Mutating a minibinder against RusA

The target was the crossover junction endodeoxyribonuclease RusA from Candidatus Nomurabacteria.

Target sequence: MKLVFDIEPVPASRPRVARWGVYYLKAYEQFRTDMRKLLLQVKRTMLAEPLKADISFFVRIPRSFSKKKRNEMDGTYCVSTMDLDNLEKAVYDSMNGHVYLDDKQIVEHTTRKKWVKDNPRIEITIKIV

Starting minibinder: GELEEMIKEIISLAQDGGLSDIMIASILKNIPAEEVEDFEPIIYILGKGNEDILQEVIDDEDTSPAVRKVLKKMLKKLKQ

This is the structural model for those sequences.
């Protein structure tokens, strides 16, 4: 099963500053809402088997960067404060009860994140092991 | 204080690409109406280069009138 979500990656939040955490939580809640809407267009397979996941996160280069810098970054590996494991958690949690029953079924995974100038998205392949 | 720590963290995240459009919109939309003027430095940092996001939040019916007013003023400033 191959899925493409036209949504900007958002990590599951772990705030350091108490007030900052409220804003992270609200952003994560919005991501979950937007993912739920996108998943309405995806077959509700409710897989029960052990699964392998392959995920590519395409992270938008900040628009505040110069055009020259954004062109240089496009397509390169994304080194950012959005930790890859937090990005994975956000996606896995969103697919629970839709693509599969529970994300504990993910027994093997491969993930990467890359910068993009245009078309931020999440690409996912789910296979039965 | 806490606001100064938030400003430092937001600057760092903006420079490292750690703020998605969803995160920026959420911060702007959820600023407490009674504190929105204290948030002006954060609004500037988040809005610079993101005028389309500012407009999106301004147009959101759930955005408080006080926040919308400050965002409109900021958008005008950034387009100058």

Every structure and outcome here was computed, and none was measured.

Round 1. We began with D16I, L19Q, S20N and I22L in the binder. D16 had touched target T81, L19 target W20, S20 target E8, and I22 target V10, A27 and Q30. I'd call this set a loser for predicted binding, so the starting design stayed. The variant had no reliable placement on the target, and no single mutation could be blamed.

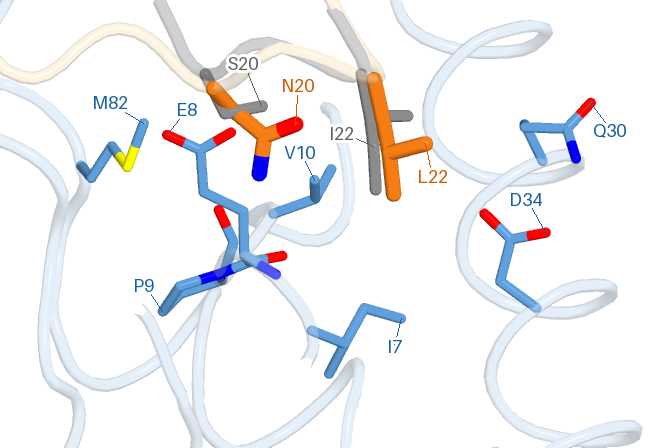
I22L and S20N overlaid on the earlier pose near target E8, V10 and Q30, with old side chains gray, new ones orange and target residues blue. The close-ups each come from a single predicted structure, whose polar contacts are dashed; the description keeps to bonds found in a majority of the models.

Round 2. Next came E9I, P32L, E35W and D52E. E9 had hydrogen-bonded to target W20, P32 had grazed target Y23, and E35 and D52 had formed salt bridges with target R19 and R63, respectively. The variant was predicted to associate less readily than the starting design. Its position was uncertain, but removing two acidic groups may have cost polar contacts.

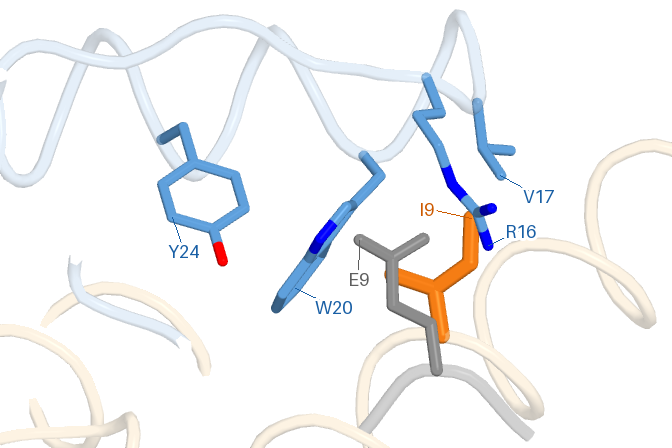
E9I overlaid on the earlier pose, with target R16, V17, W20 and Y24.

Round 3. E2M and S26N changed two residues that had hydrogen-bonded to the target backbone, at R19 and A27 respectively. For the binder carrying both, predicted association was disfavored relative to the start. No dependable complex emerged to show why.

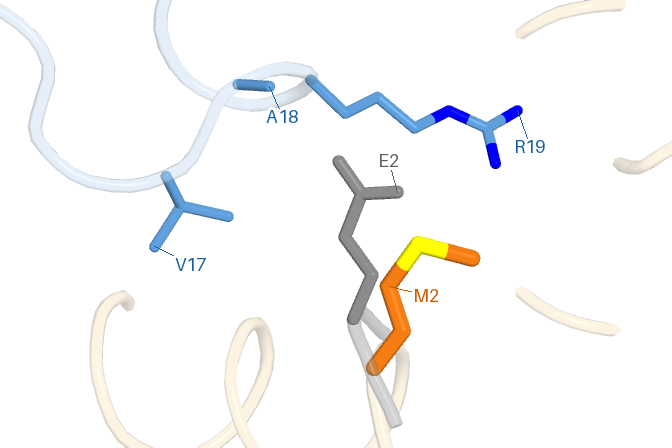
E2M overlaid on the earlier pose, with target V17, A18 and R19.

Round 4. E9F and E35Q replaced the glutamates that had met target W20 and R19. I'd put this pair on the losing side for predicted binding. The geometry was unresolved, although a neutral glutamine could not have kept the salt bridge to target R19.

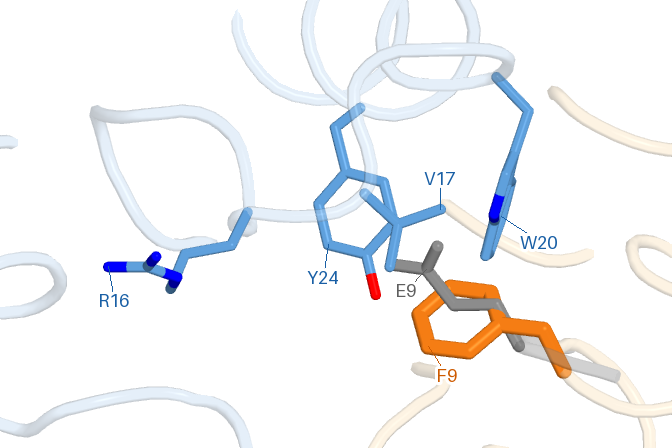
E9F beside target R16, V17, W20 and Y24.

Round 5. D21G came with N30D. D21 had formed salt bridges with target R60 and R63 and a backbone hydrogen bond with target E8, while N30 had rested against target Y23 and K26. This variant was expected to associate less readily than the start. It could not be placed with confidence; losing a carboxylate that paired with two arginines was one plausible cost.

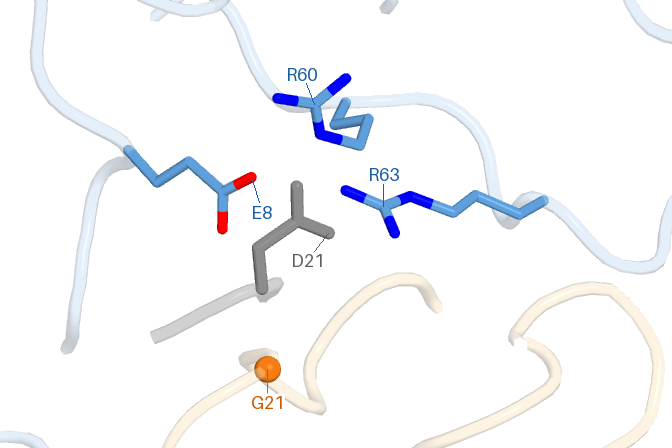
D21G beside target E8, R60 and R63.

Round 6. This round combined E2D, I10M, S26V and I27V. E2 had touched target V17 and R19, I10 target W20, S26 target A27, and I27 target W20 and Y23. For the binder carrying all four, predicted association was favored over the start, and it became the best design so far. V26 gave up serine's hydrogen bond but lay against target Y23, K26 and A27. M10 and V27 kept their predecessors' partners, and D2 kept only target R19. Binder I22 gained target F31 and binder M23 gained target W20 and Y23, while binder L13 and L19 left W20. Broader nonpolar packing along the binder's second helix may have helped, though no mutation was tested alone.

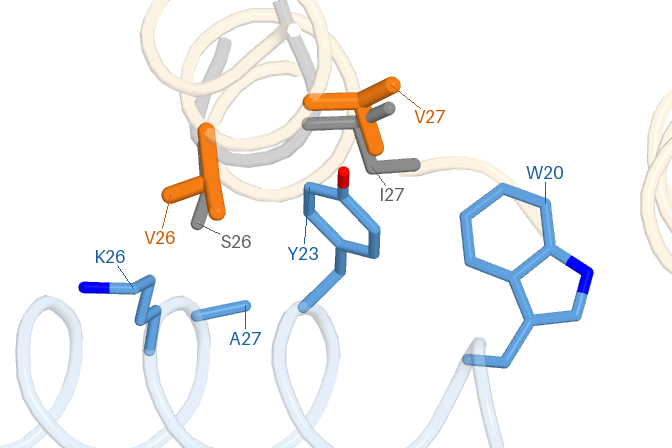
S26V and I27V beside target W20, Y23, K26 and A27.

Round 7. S12E changed a first-helix residue with no steady target contact, and S20T changed a loop residue lying against target E8. I'd call the pair a winner for predicted binding, and both were carried forward. E12 formed a salt bridge with target R16, and T20 stayed against target E8. Among other shifts, binder L13 traded target T81 for Y24, and binder D16 reached target S80. The new charge pair offered a likely explanation, but its effect could not be separated from threonine's.

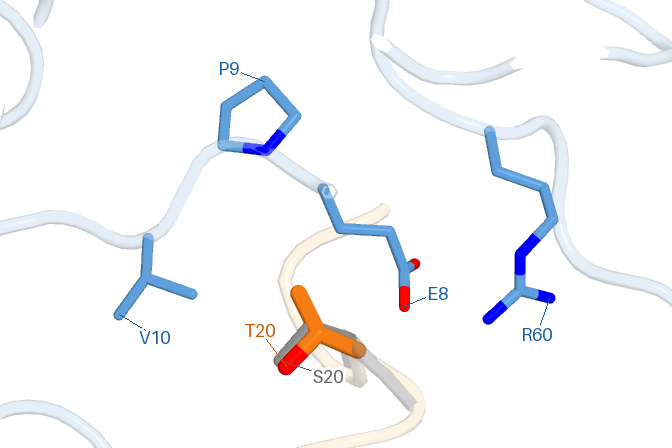
S20T beside target E8, P9, V10 and R60.

Round 8. F39Y added a hydroxyl to a third-helix ring that had only brushed target R19 and Y23. The variant was predicted to associate less readily than the best design so far. Y39 hydrogen-bonded to both residues, but binder L13 lost target Y24 and binder N30 lost its backbone hydrogen bond with target Y23. The new bonds apparently did not repay those losses.

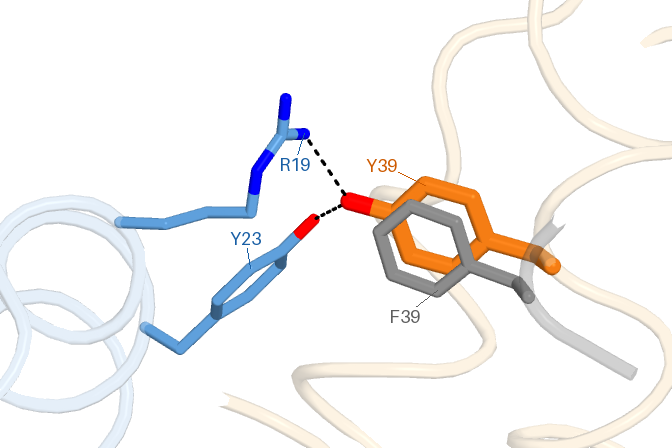
F39Y beside target R19 and Y23.

Round 9. N30D was paired with I42V. N30 had touched target Y23 and K26, with a backbone hydrogen bond to the former, and I42 had leaned on target W20. For this binder, computed association was strongly disfavored relative to the best design so far. D30 gained a salt bridge with target K26 but lost the hydrogen bond, and the shorter V42 made no steady target contact. The added charge pair seemingly could not offset the other changes.

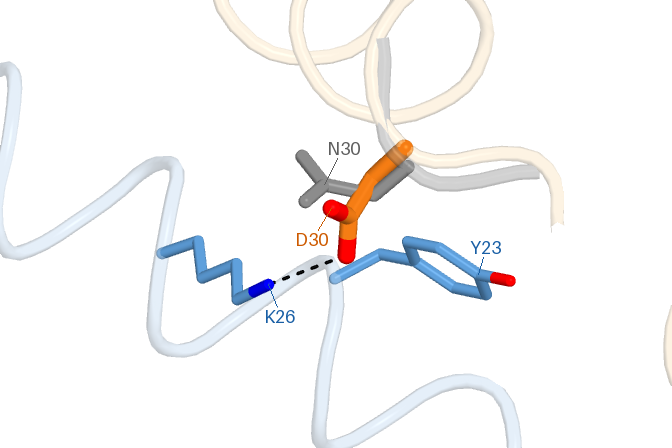
N30D beside target Y23 and K26.

Round 10. E9D, M10G, M23Q and K48E came together. E9 had hydrogen-bonded to target Y24 and the backbone of target R16 and V17. M10 had touched target W20, M23 had met target Y23, Y24 and A27, and K48 had grazed target S64. I'd call this set a heavy loser for predicted binding. No trustworthy pose emerged, but replacing both methionines probably removed nonpolar cover from the target's aromatic rings, and glycine may have loosened the first helix.

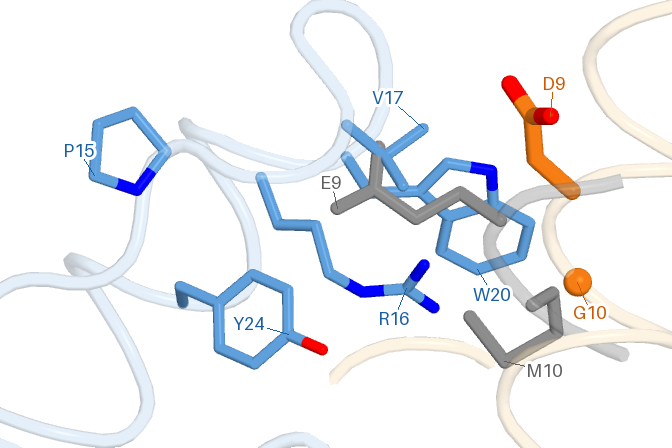
E9D and M10G beside target R16, V17, W20 and Y24.

Round 11. D16A and N50R followed. D16 had rested against target S80, and N50 had hydrogen-bonded to target R63. The variant was modelled as associating far less readily than the best design so far. Its placement was uncertain, though an arginine facing target R63 could have brought repulsion.

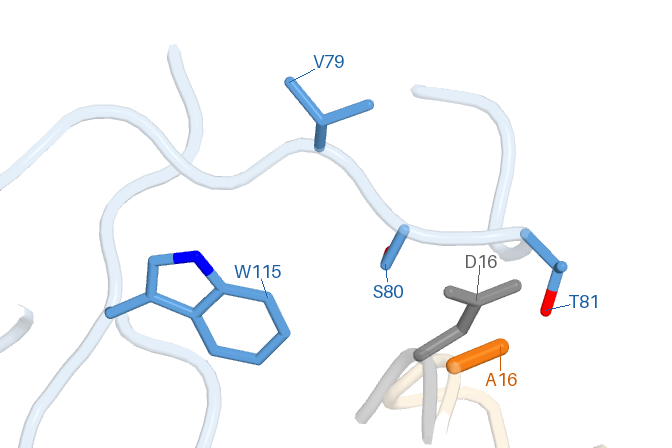
D16A beside target V79, S80, T81 and W115.

Round 12. T20S and D21Y altered neighbors that had both touched target E8, with D21 also bridging target R60 and R63. For the binder carrying them, predicted association fell far below that of the best design so far. There was no reliable pose. Since serine had been compatible with the starting interface, I'd suspect the exchange of a small acid for a bulky, neutral ring.

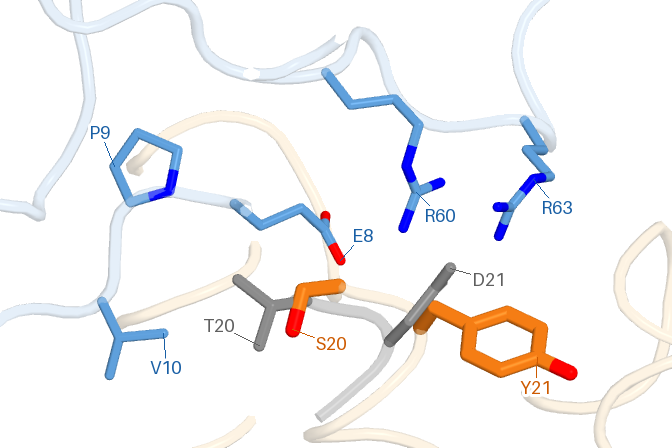
D21Y and T20S overlaid on the earlier pose, with target E8, R60 and R63.

Round 13. M23E was combined with F39Y. M23 had nestled against target Y23, Y24 and A27, while F39 had skimmed target R19 and Y23. I'd call the pair a loser for predicted binding, by a wide margin. The complex was unresolved. F39Y alone had cost less, which suggested an added penalty for putting a charge against this largely nonpolar patch.

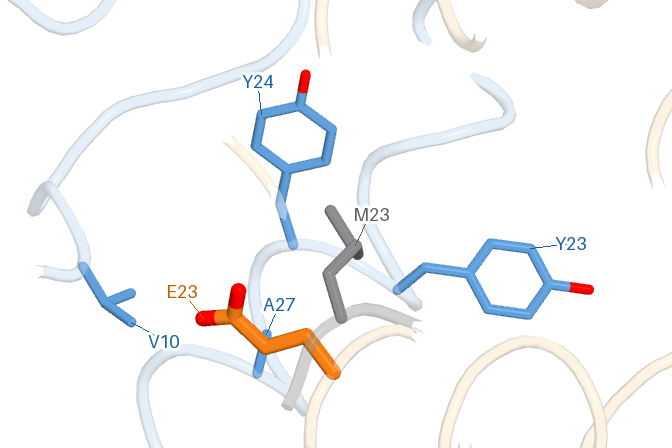
M23E overlaid on the earlier pose, with target V10, Y23, Y24 and A27.

Round 14. Q15Y changed a first-helix residue that had made only glancing contact with target P62 and F65. The variant was predicted to associate much less readily than the best design so far. It could not be positioned reliably, and those faint contacts did not explain so large a drop.

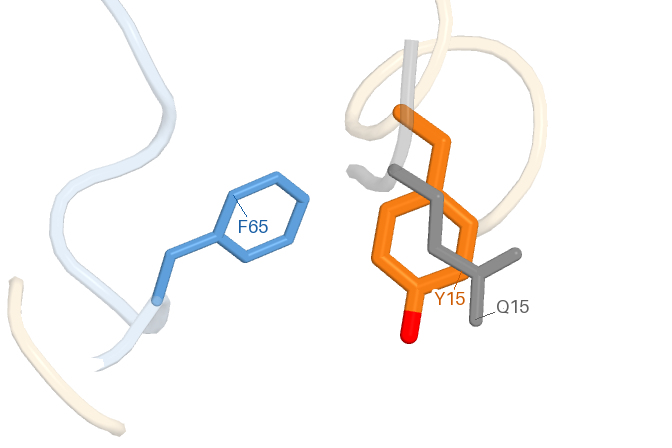
Q15Y overlaid on the earlier pose, with target F65.

Round 15. G17S added a side chain to a loop residue that had lightly touched target V59, R60, P62, M82 and W115. For this binder, modelled association was strongly disfavored relative to the best design so far. S17 met target S80, which binder D16 lost. The first helix gained some contacts, but its E9 and L13 both let go of target Y24. Perhaps the loop needed glycine's small size or backbone freedom.

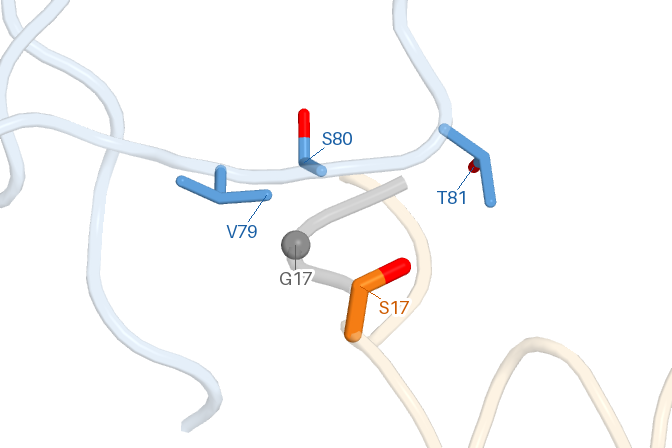
G17S near target V79, S80 and T81, with the old binder overlaid on the new pose.

Round 16. Next were Q15M, V27E, E35R and K48E. V27 had sat against target W20 and Y23, and E35 had paired with target R19. Q15 had grazed target P62 and F65, and K48 target S64. I'd call this combination a major loser for predicted binding. Without a dependable structure, my suspects were an acid against the aromatic rings and a positive charge facing target R19.

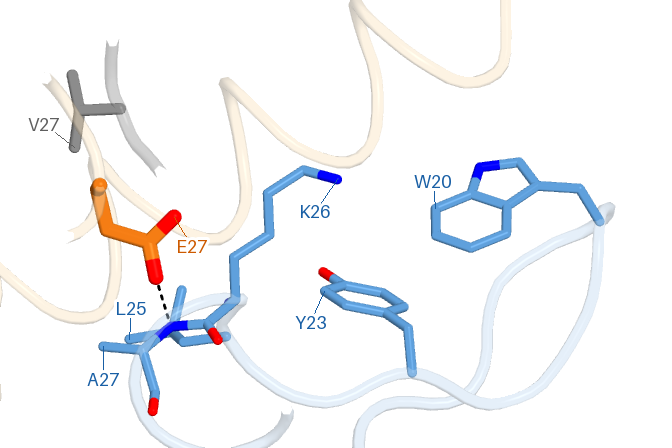
V27E beside target W20, Y23, K26 and A27.

Round 17. I53L changed a fourth-helix residue that had no lasting contact with the target. The variant was expected to associate less readily than the best design so far. L53 made no steady contact either, yet binder E9 and L13 lost target Y24, while binder M23 and N50 gained packing with target W20 and R63, respectively. Any effect was probably indirect, through the binder's own packing.

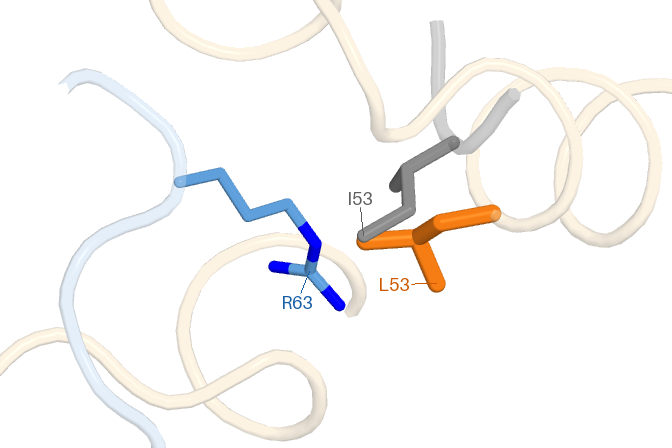
I53L shown with target R63.

Round 18. D16I and V27E replaced residues that had touched target S80 and target W20 and Y23, respectively. For the binder carrying both, predicted association was heavily disfavored relative to the best design so far. No convincing pose emerged. A nonpolar group at a polar site and a charge at an aromatic one both looked mismatched, but neither was tested alone.

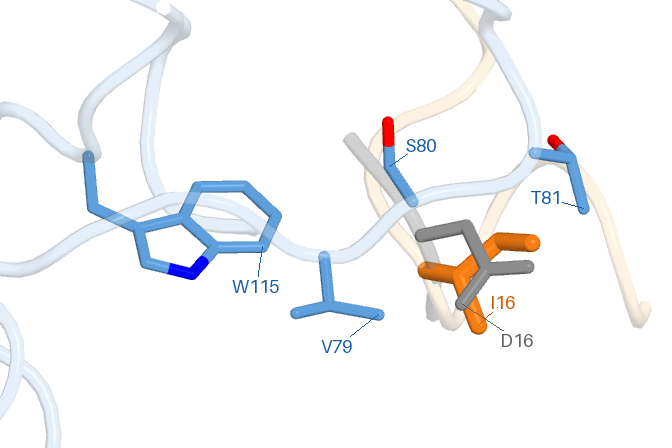
D16I beside target V79, S80, T81 and W115.

Round 19. M6F changed a first-helix residue that had lain against target R19 and W20, with a backbone hydrogen bond to the latter. I'd call M6F a winner for predicted binding, and it was kept. F6 lost that bond but retained both neighbors and added target Y23. Binder D2 gained a salt bridge with target R19, L19 regained target W20, and M23 reached target V10, although some contacts with target Y24 and F31 were lost. The larger, flat ring probably suited the target's aromatic patch.

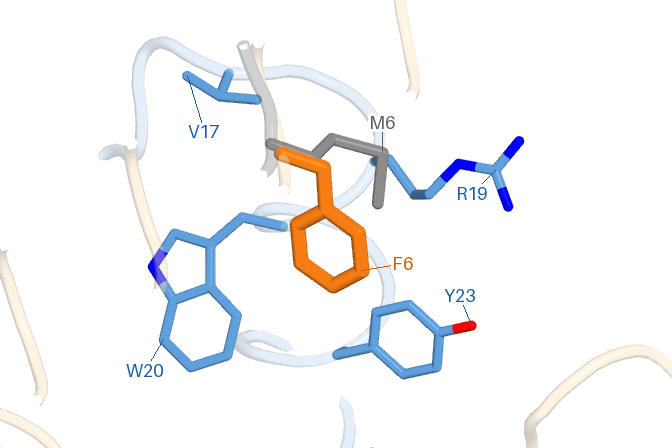
M6F beside target V17, R19, W20 and Y23.

The best design overall came from round 19 and carried E2D, M6F, I10M, S12E, S20T, S26V and I27V. It was predicted to bind far better than the start, with a confidently modelled interface.

Final sequence: GDLEEFIKEMIELAQDGGLTDIMIAVVLKNIPAEEVEDFEPIIYILGKGNEDILQEVIDDEDTSPAVRKVLKKMLKKLKQ

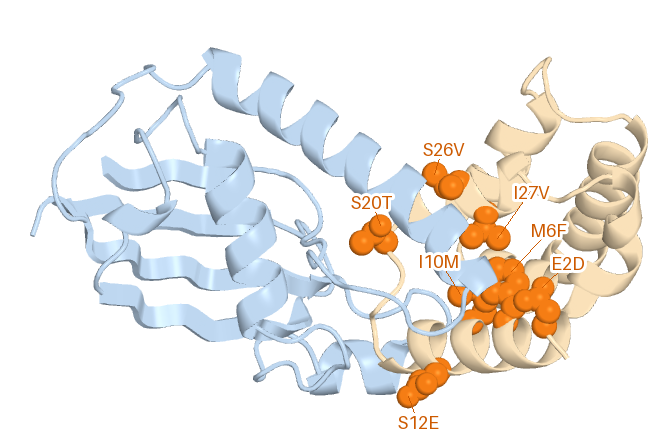
The whole final complex, with the target pale blue, the binder pale orange and side chains that differ from the start as orange spheres.

So what did this target want from a binder? The predictions favored a nonpolar face over target W20, Y23, Y24 and A27. The binder supplied it with an aromatic F6, flexible M10 and M23, aliphatic L13, L19 and I22, and compact V26 and V27. Among the retained mutations, only M6F earned its place in isolation.

Around that face, the predictions favored complementary polar groups: acidic D21 facing target R60 and R63, acidic D2 and E35 facing target R19, and D16, N30 and N50 hydrogen-bonding to target T81, K26 and R63, respectively. They also favored E12 and T20 as a pair, although the E12 salt bridge was not among the final contacts, and every variant that replaced binder E9 fared worse.

The predictions argued against acids at binder positions 23 and 27, positive charges facing the target's arginines, and the loss of binder D16 or D21, though all that evidence came from combined mutations. Single mutations supported leaving binder Q15, G17, F39 and I53 as they were, even though they touched the target little or not at all. An extra hydrogen bond or salt bridge did not by itself ensure better predicted binding.